A tyrosine on one of the target's helices lay at the heart of the binding site, between a proline-rich loop and a helix bearing both hydrophobic and acidic side chains. The target was a bacterial helix-turn-helix domain-containing protein, and the binder was a nanobody. All structures and outcomes here were computed, so they are plausible predictions that no experiment has checked.

Target sequence: MAGFSNYPIPPALLTSPQASDYCGFSHRTFENWRLRGGGPPFCKLGGAVRYRLADLDRWIEDNLRESTSSDGEN

Starting nanobody: QVQLVESGGGLVQPGRSLRLSCAASGYTGRVYSGAWYRQAPGKQRELVASINAFGETNYADSVKGRFTISRDNGKNTVYLQMNSLKPEDTAVYYCNVGGNNYWGQGTQVTVSS

Predicted starting complex, target first:
């Protein structure tokens, strides 16, 4: 399967760097979440970590409904 | 193909405000994250503000307290509210969504007496 050609036309399955960029987090933040919990659902395909676009969207929407605001980073 | 259209720039006096908009079309994902960059003549493009999917923001030191990035929740638009504008804010402003390499034409902001 070829990688996606143009971002932000994301594929249905994203690598960790692609998923972190889509959500606006650092790659390390996603890595830490995989190790410690607290991030979006992911799966492994042949040992490679992948995120489903639909799962990312749902995860974000669920968190937005649970919170009406967030403090900005300085 | 994704198209990004920045708008809302103009010529204003120091101390005034502008609100920039960035609309994305042809984007099949949702616009949860975005950023604004600016480029003054003869300078490199610099990050001004960013927002992640949970609404957490980051700002260049030179604009903290004066600029506010925001987005339509789940829509295809990102905004930059620019208050207390200074001559050093003069630049072409570009938006970016989802950390991609697509750039629009930009919108000119000129702050001058």
């Amino acid at each position: 399967m070829a990688g996606f050609s143009n971002y932000p036309i994301p594929p249905a399955l994203l690598t960790s760097p692609q998923a972190s960029d889509y959500c606006g987090f650092s790659h390390r933040t996603f890595e830490n979440w995989r190790l410690r919990g607290g991030g979006p659902p992911f799966c492994k395909l042949g040992g490679a970590v992948r995120y489903r676009l639909a799962d990312l969207d749902r995860w974000i929407e669920d968190n937005l409904r649970e919170s009406t605001s967030s403090d900005g980073e300085n | 193909q994704v198209q990004l259209v920045e708008s809302g720039g103009g010529l204003v006096q120091p101390g005034r405000s502008l609100r920039l908009s960035c609309a994305a079309s042809g984007y099949t994902g949702r616009v949860y994250s975005g950023a604004w960059y600016r480029q003054a003549p003869g300078k490199q493009r610099e990050l001004v503000a960013s927002i992640n999917a949970f609404g957490e923001t980051n700002y260049a030191d030179s604009v903290k307290g004066r600029f506010t990035i925001s987005r339509d929740n789940g829509k295809n638009t990102v905004y930059l509210q620019m208050n207390s504008l200074k001559p050093e804010d003069t630049a072409v402003y570009y938006c970016n969504v989802g950390g991609n390499n697509y750039w629009g034409q930009g919108t000119q902001v000129t702050v001058s007496s």

Residues are numbered sequentially along each chain, without an antibody scheme. Each round was built on, and compared with, the best design so far, called the working design.

## Round 1: R30K and N58D

In the binder's CDR1, Arg30 formed a salt bridge with target Glu61 and a backbone hydrogen bond to target Tyr22. Asn58, in CDR2, had no lasting contact. With R30K and N58D introduced, predicted affinity fell.

The variant could not be placed reliably on the target. Lysine kept the charge but may have missed arginine's reach, although the added aspartate could also have mattered.

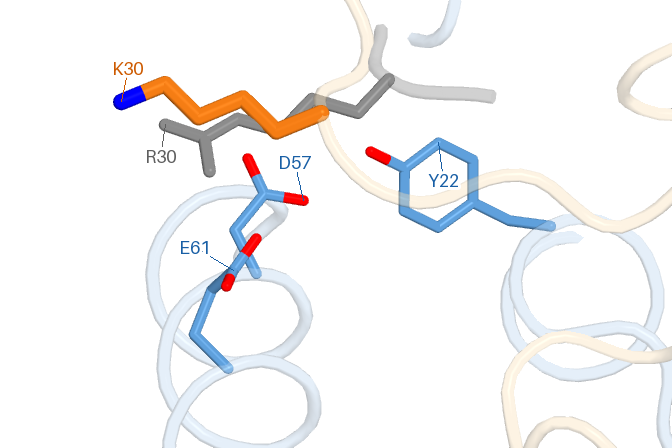
R30K overlaid on the earlier pose, with the old side chain gray, the new one orange, and target Tyr22, Asp57 and Glu61 blue. Each close-up shows one of several predicted models, with close polar atoms joined by dashes; some don't hold up in repeat predictions, and the text doesn't count them.

## Round 2: S33D and Y102Q

Ser33 in CDR1 hydrogen-bonded to the backbone of target Asp21 and Tyr22, while Tyr102 in CDR3 rested against target Tyr7 and Pro8. Carrying S33D and Y102Q, the nanobody was predicted to be a weaker binder than the working design.

No dependable complex emerged. A carboxylate beside target Asp21 and the neighboring backbone oxygens may have been repelled.

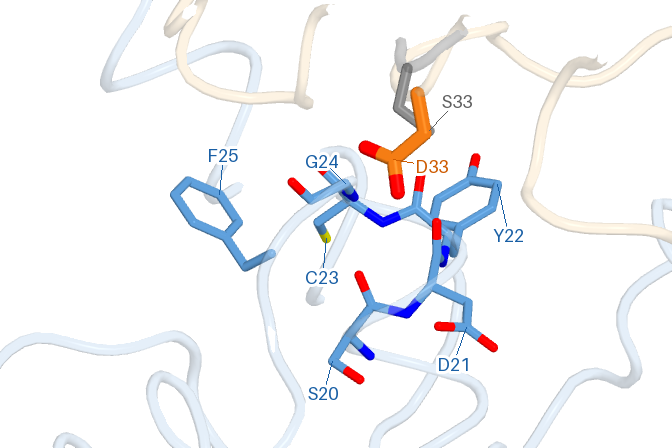
S33D on the earlier pose, near target Asp21 and Tyr22.

## Round 3: F54I and G99Y

Phe54 in CDR2 nestled against target Phe25, Trp59 and Asn63, and Gly99 in CDR3 grazed target Asp21. The variant with F54I and G99Y was modelled as binding less strongly than the working design.

Its orientation was uncertain. Branched isoleucine may have fitted the two target rings less well than flat phenylalanine, but its effect was not separated from the tyrosine's.

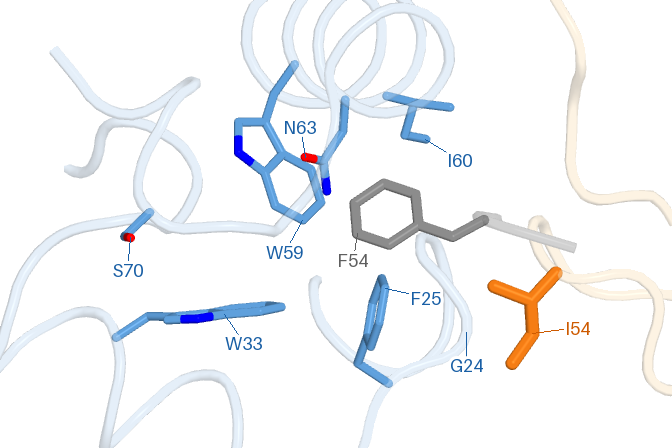
F54I with target Phe25, Trp59 and Asn63.

## Round 4: Y32K and G99Y

Tyr32 in CDR1 lay across target Tyr22, Asp57, Ile60 and Glu61, hydrogen-bonding to the last. Binder Gly99 only brushed target Asp21. For the binder carrying Y32K and G99Y, association was computed to be less favorable.

The new contacts could not be trusted. Both variants containing G99Y had lost ground, which cast suspicion on that bulky ring without isolating it.

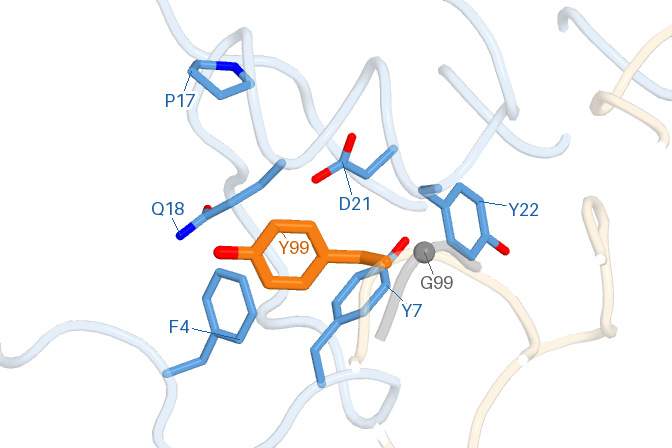
G99Y on the earlier pose, near target Gln18, Asp21 and Tyr22.

## Round 5: Y27L and F54W

Tyr27 in CDR1 leaned on target Pro10, and binder Phe54 met target Phe25, Trp59 and Asn63. With Y27L and F54W introduced, predicted affinity dropped.

No convincing arrangement was found. Tryptophan remained aromatic but may have been too large for the space phenylalanine filled.

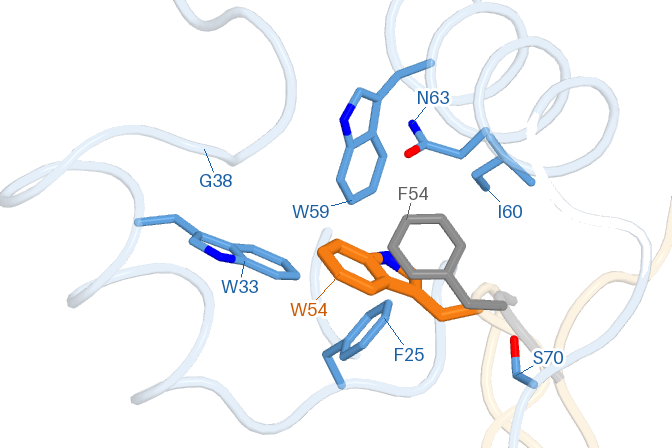
F54W on the earlier pose, near target Phe25, Trp59 and Asn63.

## Round 6: G55L and Y102I

Gly55 in CDR2 had no persistent contact, while binder Tyr102 lay against target Tyr7 and Pro8. Carrying G55L and Y102I, the nanobody was predicted to be a stronger binder, and both substitutions entered the working design.

Ile102 kept only the contact with target Pro8, and Leu55 found no steady partner, so the contacts did not explain the gain.

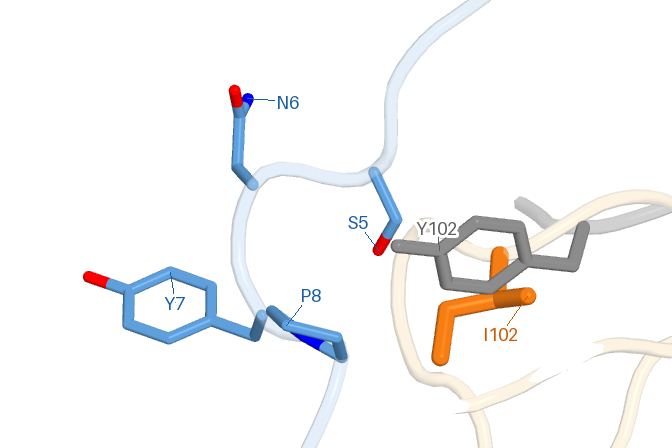
Y102I with target Tyr7 and Pro8.

## Round 7: S33F and F54Y

Binder Ser33 bonded to the backbone of target Asp21 and Tyr22, and binder Phe54 touched target Phe25, Trp59, Ile60 and Asn63. The variant with S33F and F54Y was expected to bind far less strongly than the working design.

It had no reliable placement. A ring at position 33 may have collided with the target backbone, and a hydroxyl at 54 may have been costly to bury.

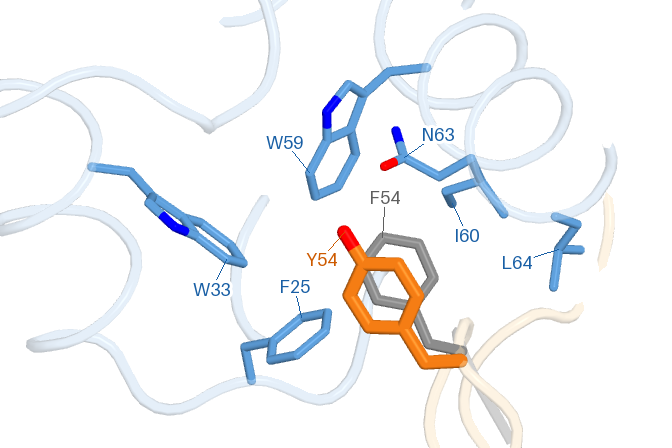
F54Y on the earlier pose, near target Phe25, Trp59 and Ile60.

## Round 8: Y27F and E56G

Binder Tyr27 rested on target Pro10, and Glu56 in CDR2 skimmed target Phe25. For the binder carrying Y27F and E56G, modelled association was strongly disfavored.

The complex was poorly defined, and these modest contacts did not account for so large a loss. Glycine might have loosened CDR2.

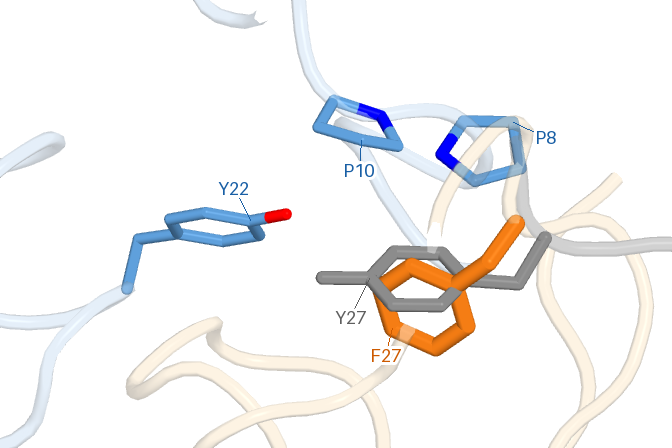
Y27F on the earlier pose, near target Pro8, Pro10 and Tyr22.

## Round 9: G98N and N100W

In CDR3, Gly98 shared a backbone-to-backbone hydrogen bond with target Tyr22, and Asn100 just reached target Tyr7. With G98N and N100W introduced, predicted affinity fell sharply.

No trustworthy geometry resulted. The close backbone approach may have depended on glycine's lack of a side chain, though tryptophan's bulk was another possible cause.

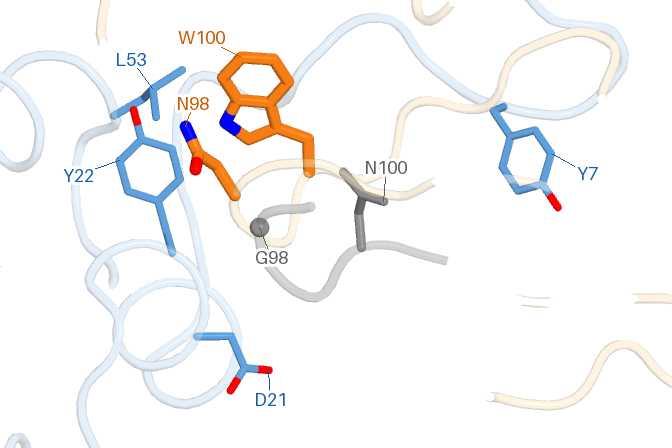
G98N and N100W with target Tyr7, Asp21 and Tyr22.

## Round 10: Y27A and Y32K

Binder Tyr27 contacted target Pro10, while binder Tyr32 spanned target Tyr22, Asp57, Ile60 and Glu61. Carrying Y27A and Y32K, the nanobody was predicted to bind about as well as the working design, which was retained.

The binder shifted. Ala27 lost steady contact, and Lys32 touched only target Tyr22 and Ile60. Binder Arg30 gave up its backbone bond to target Tyr22, but binder Leu55 reached target Leu64, perhaps compensating. That Y32K was tolerated here added to the doubt about G99Y.

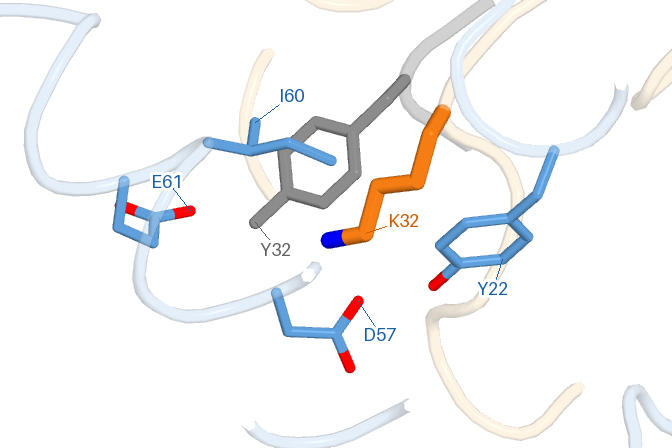
Y32K with target Tyr22, Asp57, Ile60 and Glu61.

## Round 11: G26D and G99L

Gly26 in CDR1 lightly touched target Ile9, as binder Gly99 did target Asp21. The variant with G26D and G99L was modelled as binding more strongly, and it became the working design.

Asp26 only grazed target Pro8, and Leu99 had no steady contact. Elsewhere, binder Thr28 gained two hydrogen bonds to the backbone of target Pro8, binder Leu55 settled against target Leu64, and binder Arg30 lost its backbone bond to target Tyr22. The benefit may have been indirect, since replacing glycines restricts the shapes a loop can take.

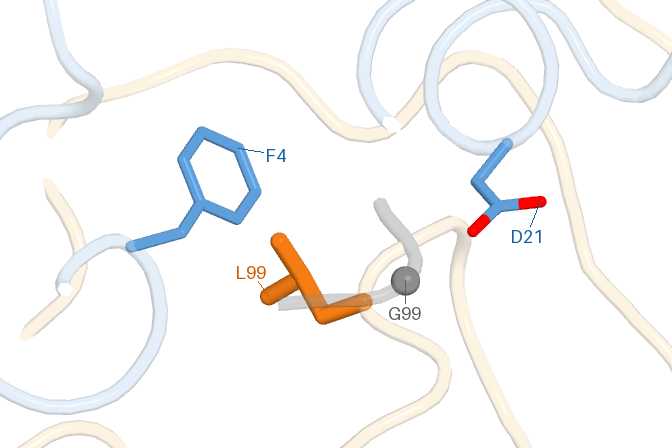
G99L with target Phe4 and Asp21.

## Round 12: D26I and Y27R

Binder Asp26 brushed target Pro8, and neighboring Tyr27 lay on target Pro10. For the binder carrying D26I and Y27R, association was predicted to be less favorable.

The binder moved, leaving Ile26 without a partner and Arg27 scarcely reaching target Tyr7 and Ile9. Binder Arg30 regained its bond to target Tyr22, but binder Thr28 lost both bonds to target Pro8. Charged arginine may have suited this nonpolar stretch poorly.

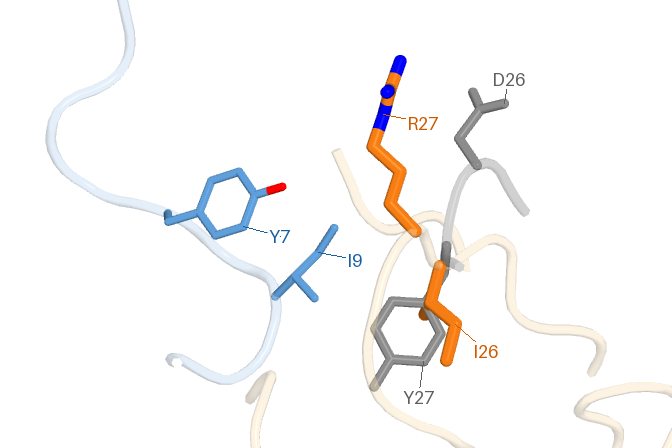
Y27R and D26I near target Tyr7 and Ile9, with the old binder laid onto the new pose.

## Round 13: T28M and A53M

Thr28 in CDR1 held the backbone of target Pro8. Ala53 in CDR2 shared a backbone hydrogen bond with target Cys23 and fitted against it and Ile60. With T28M and A53M introduced, computed affinity dropped steeply.

The variant could not be positioned with confidence. Methionine probably overfilled alanine's niche, and at position 28 it removed a hydrogen-bonding hydroxyl.

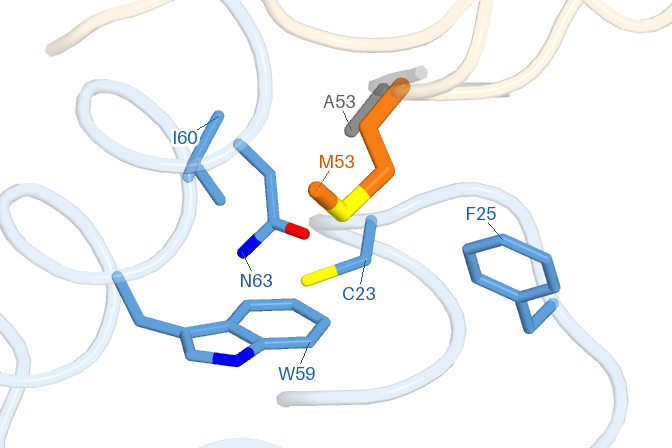
A53M with target Cys23, Phe25 and Ile60.

## Round 14: D26E and L55V

Binder Asp26 skimmed target Pro8, and binder Leu55 rested against target Leu64. Carrying D26E and L55V, the nanobody was predicted to bind much like the working design, and neither substitution was kept.

Glu26 and Val55 only grazed the same partners. Full contact with target Leu64 therefore seemed to contribute little.

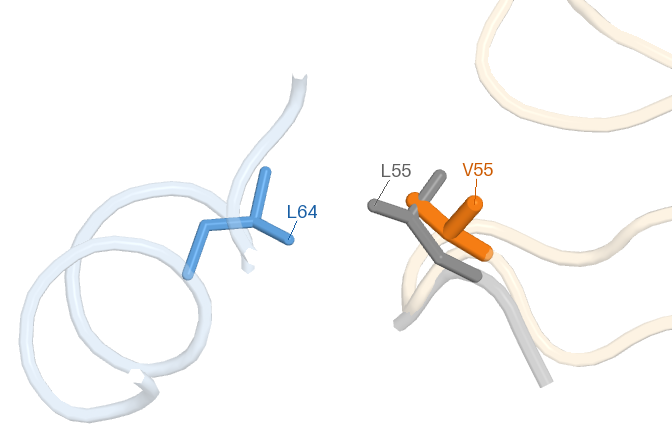
L55V with target Leu64.

## Round 15: S33D and F54Y

Binder Ser33 still bonded to the backbone of target Asp21 and Tyr22, and binder Phe54 met target Phe25, Trp59 and Asn63. The variant with S33D and F54Y was expected to bind much less strongly.

No clear binding mode appeared. Each substitution had already featured in a losing pair, consistent with charge repulsion at 33, an unwelcome hydroxyl at 54, or both.

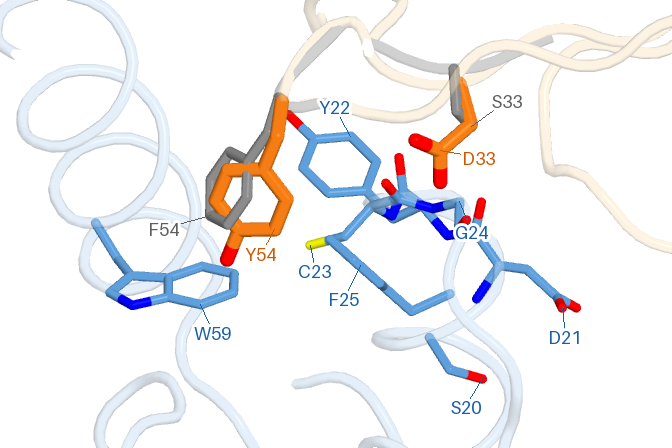
F54Y and S33D on the earlier pose, near target Asp21, Phe25 and Trp59.

## Round 16: Y27I and I102T

Binder Tyr27 leaned on target Pro10, while binder Ile102 by now had no steady contact. For the binder carrying Y27I and I102T, modelled association was on par with the working design, which stayed unchanged.

Neither new side chain held the target. In a shifted pose, binder Thr28 lost its bonds to target Pro8, binder Arg30 recovered its bond to target Tyr22, and binder Leu99 reached target Leu14 and Gln18. These changes may have cancelled out.

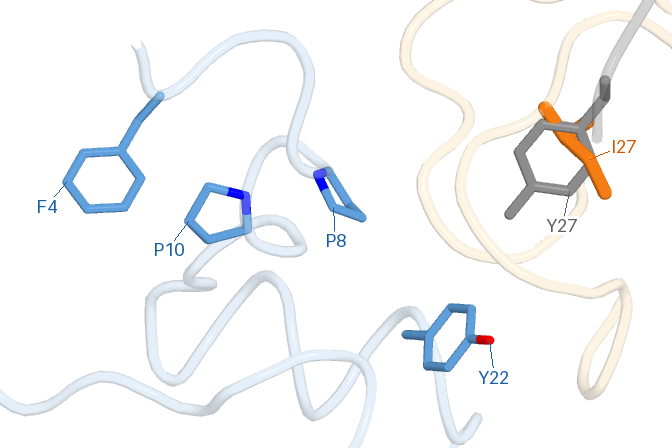
Y27I with target Pro8, Pro10 and Tyr22.

## Round 17: G29F and S33K

Gly29 in CDR1 brushed target Pro8 and Pro10, and binder Ser33 bonded to the backbone of target Asp21 and Tyr22. With G29F and S33K introduced, predicted affinity fell a long way.

No credible complex was obtained. Although lysine's charge complemented target Asp21, either enlarged side chain may simply have lacked room.

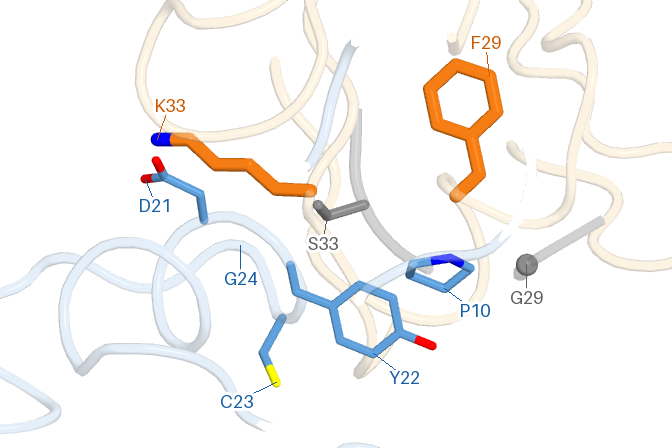
S33K and G29F on the earlier pose, near target Pro10, Asp21 and Tyr22.

## Round 18: D26G and S33A

Binder Asp26 just reached target Pro8, while the hydroxyl of binder Ser33 engaged the backbone of target Asp21 and Tyr22. Carrying D26G and S33A, the nanobody was predicted to be a stronger binder. Both were kept, restoring the original glycine at 26.

Ala33 lightly touched target residues Asp21 through Gly24. Binder Arg30 gained a salt bridge with target Asp57, and binder Leu99 met target Leu14 and Gln18, although binder Tyr32 lost its packing against target Glu61. Small size apparently mattered more than hydrogen bonding at 33, but neither substitution could be credited alone.

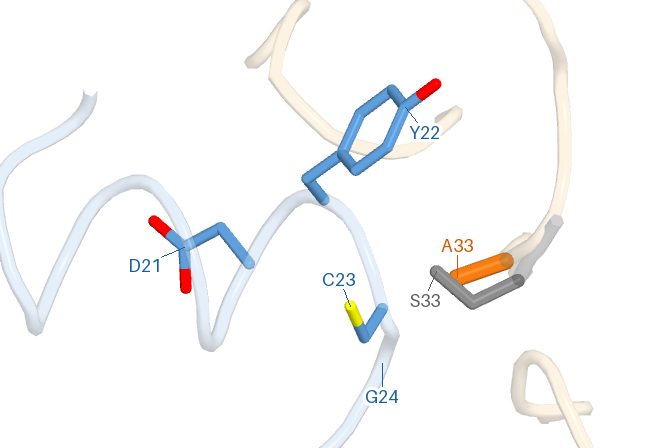
S33A with target Asp21, Tyr22, Cys23 and Gly24.

## Round 19: N52G and L99N

Asn52 in CDR2 lay against target Gly24 and Phe25, and binder Leu99 now sat among target Tyr7, Pro10, Leu14, Gln18 and Tyr22. The variant with N52G and L99N was modelled as binding far less strongly.

The pose changed, with Gly52 out of contact and Asn99 touching only target Asp21. Among other rearrangements, binder Thr28 lost its backbone-to-backbone bond with target Pro8, and binder Tyr32 switched its hydrogen bond from target Glu61 to Asp57. Removing leucine from a largely hydrophobic pocket was a likely cost, alongside the lost contacts at 52.

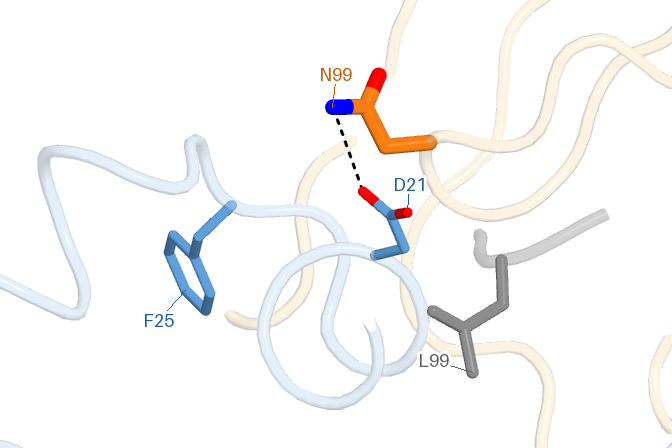
L99N near target Asp21 and Phe25, with the old binder laid onto the new pose.

## What the predictions favored

The best design came from round 18 and differed from the start by S33A, G55L, G99L and Y102I. It was predicted to bind far better than the starting nanobody, with moderate confidence in its modelled interface.

Final sequence: QVQLVESGGGLVQPGRSLRLSCAASGYTGRVYAGAWYRQAPGKQRELVASINAFLETNYADSVKGRFTISRDNGKNTVYLQMNSLKPEDTAVYYCNVGLNNIWGQGTQVTVSS

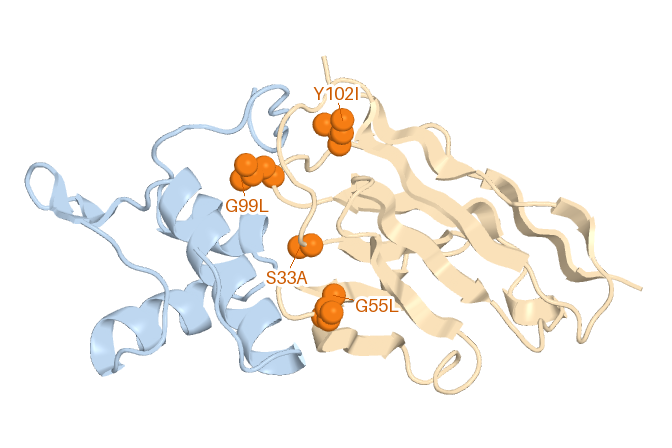
The final complex, with the target pale blue, the binder pale orange and the side chains changed from the start as orange spheres.

At the core, the predictions favored keeping binder Asn52 against target Gly24 and Phe25, a small Ala53 against target Cys23 and Ile60, and the plain aromatic ring of Phe54 against target Phe25 and Trp59. Binder Arg30 answered the charges of target Asp57 and Glu61, supported by binder Tyr32. Binder Val2, Tyr27, Thr28 and Ile102 lined the target's proline-rich loop, with the threonine bonding to its backbone.

The favored design also had a tiny, uncharged side chain at binder position 33 and a leucine at 99, reaching the pocket beside target Tyr22. Binder positions 26, 27, 32, 55 and 102 tolerated some change. Because substitutions always came in pairs, these preferences remained inferences. Within that limit, the predictions argued against bulk or charge at 33, larger residues at 29, 53 or 98, tyrosine or asparagine at 99, and replacing the phenylalanine at 54.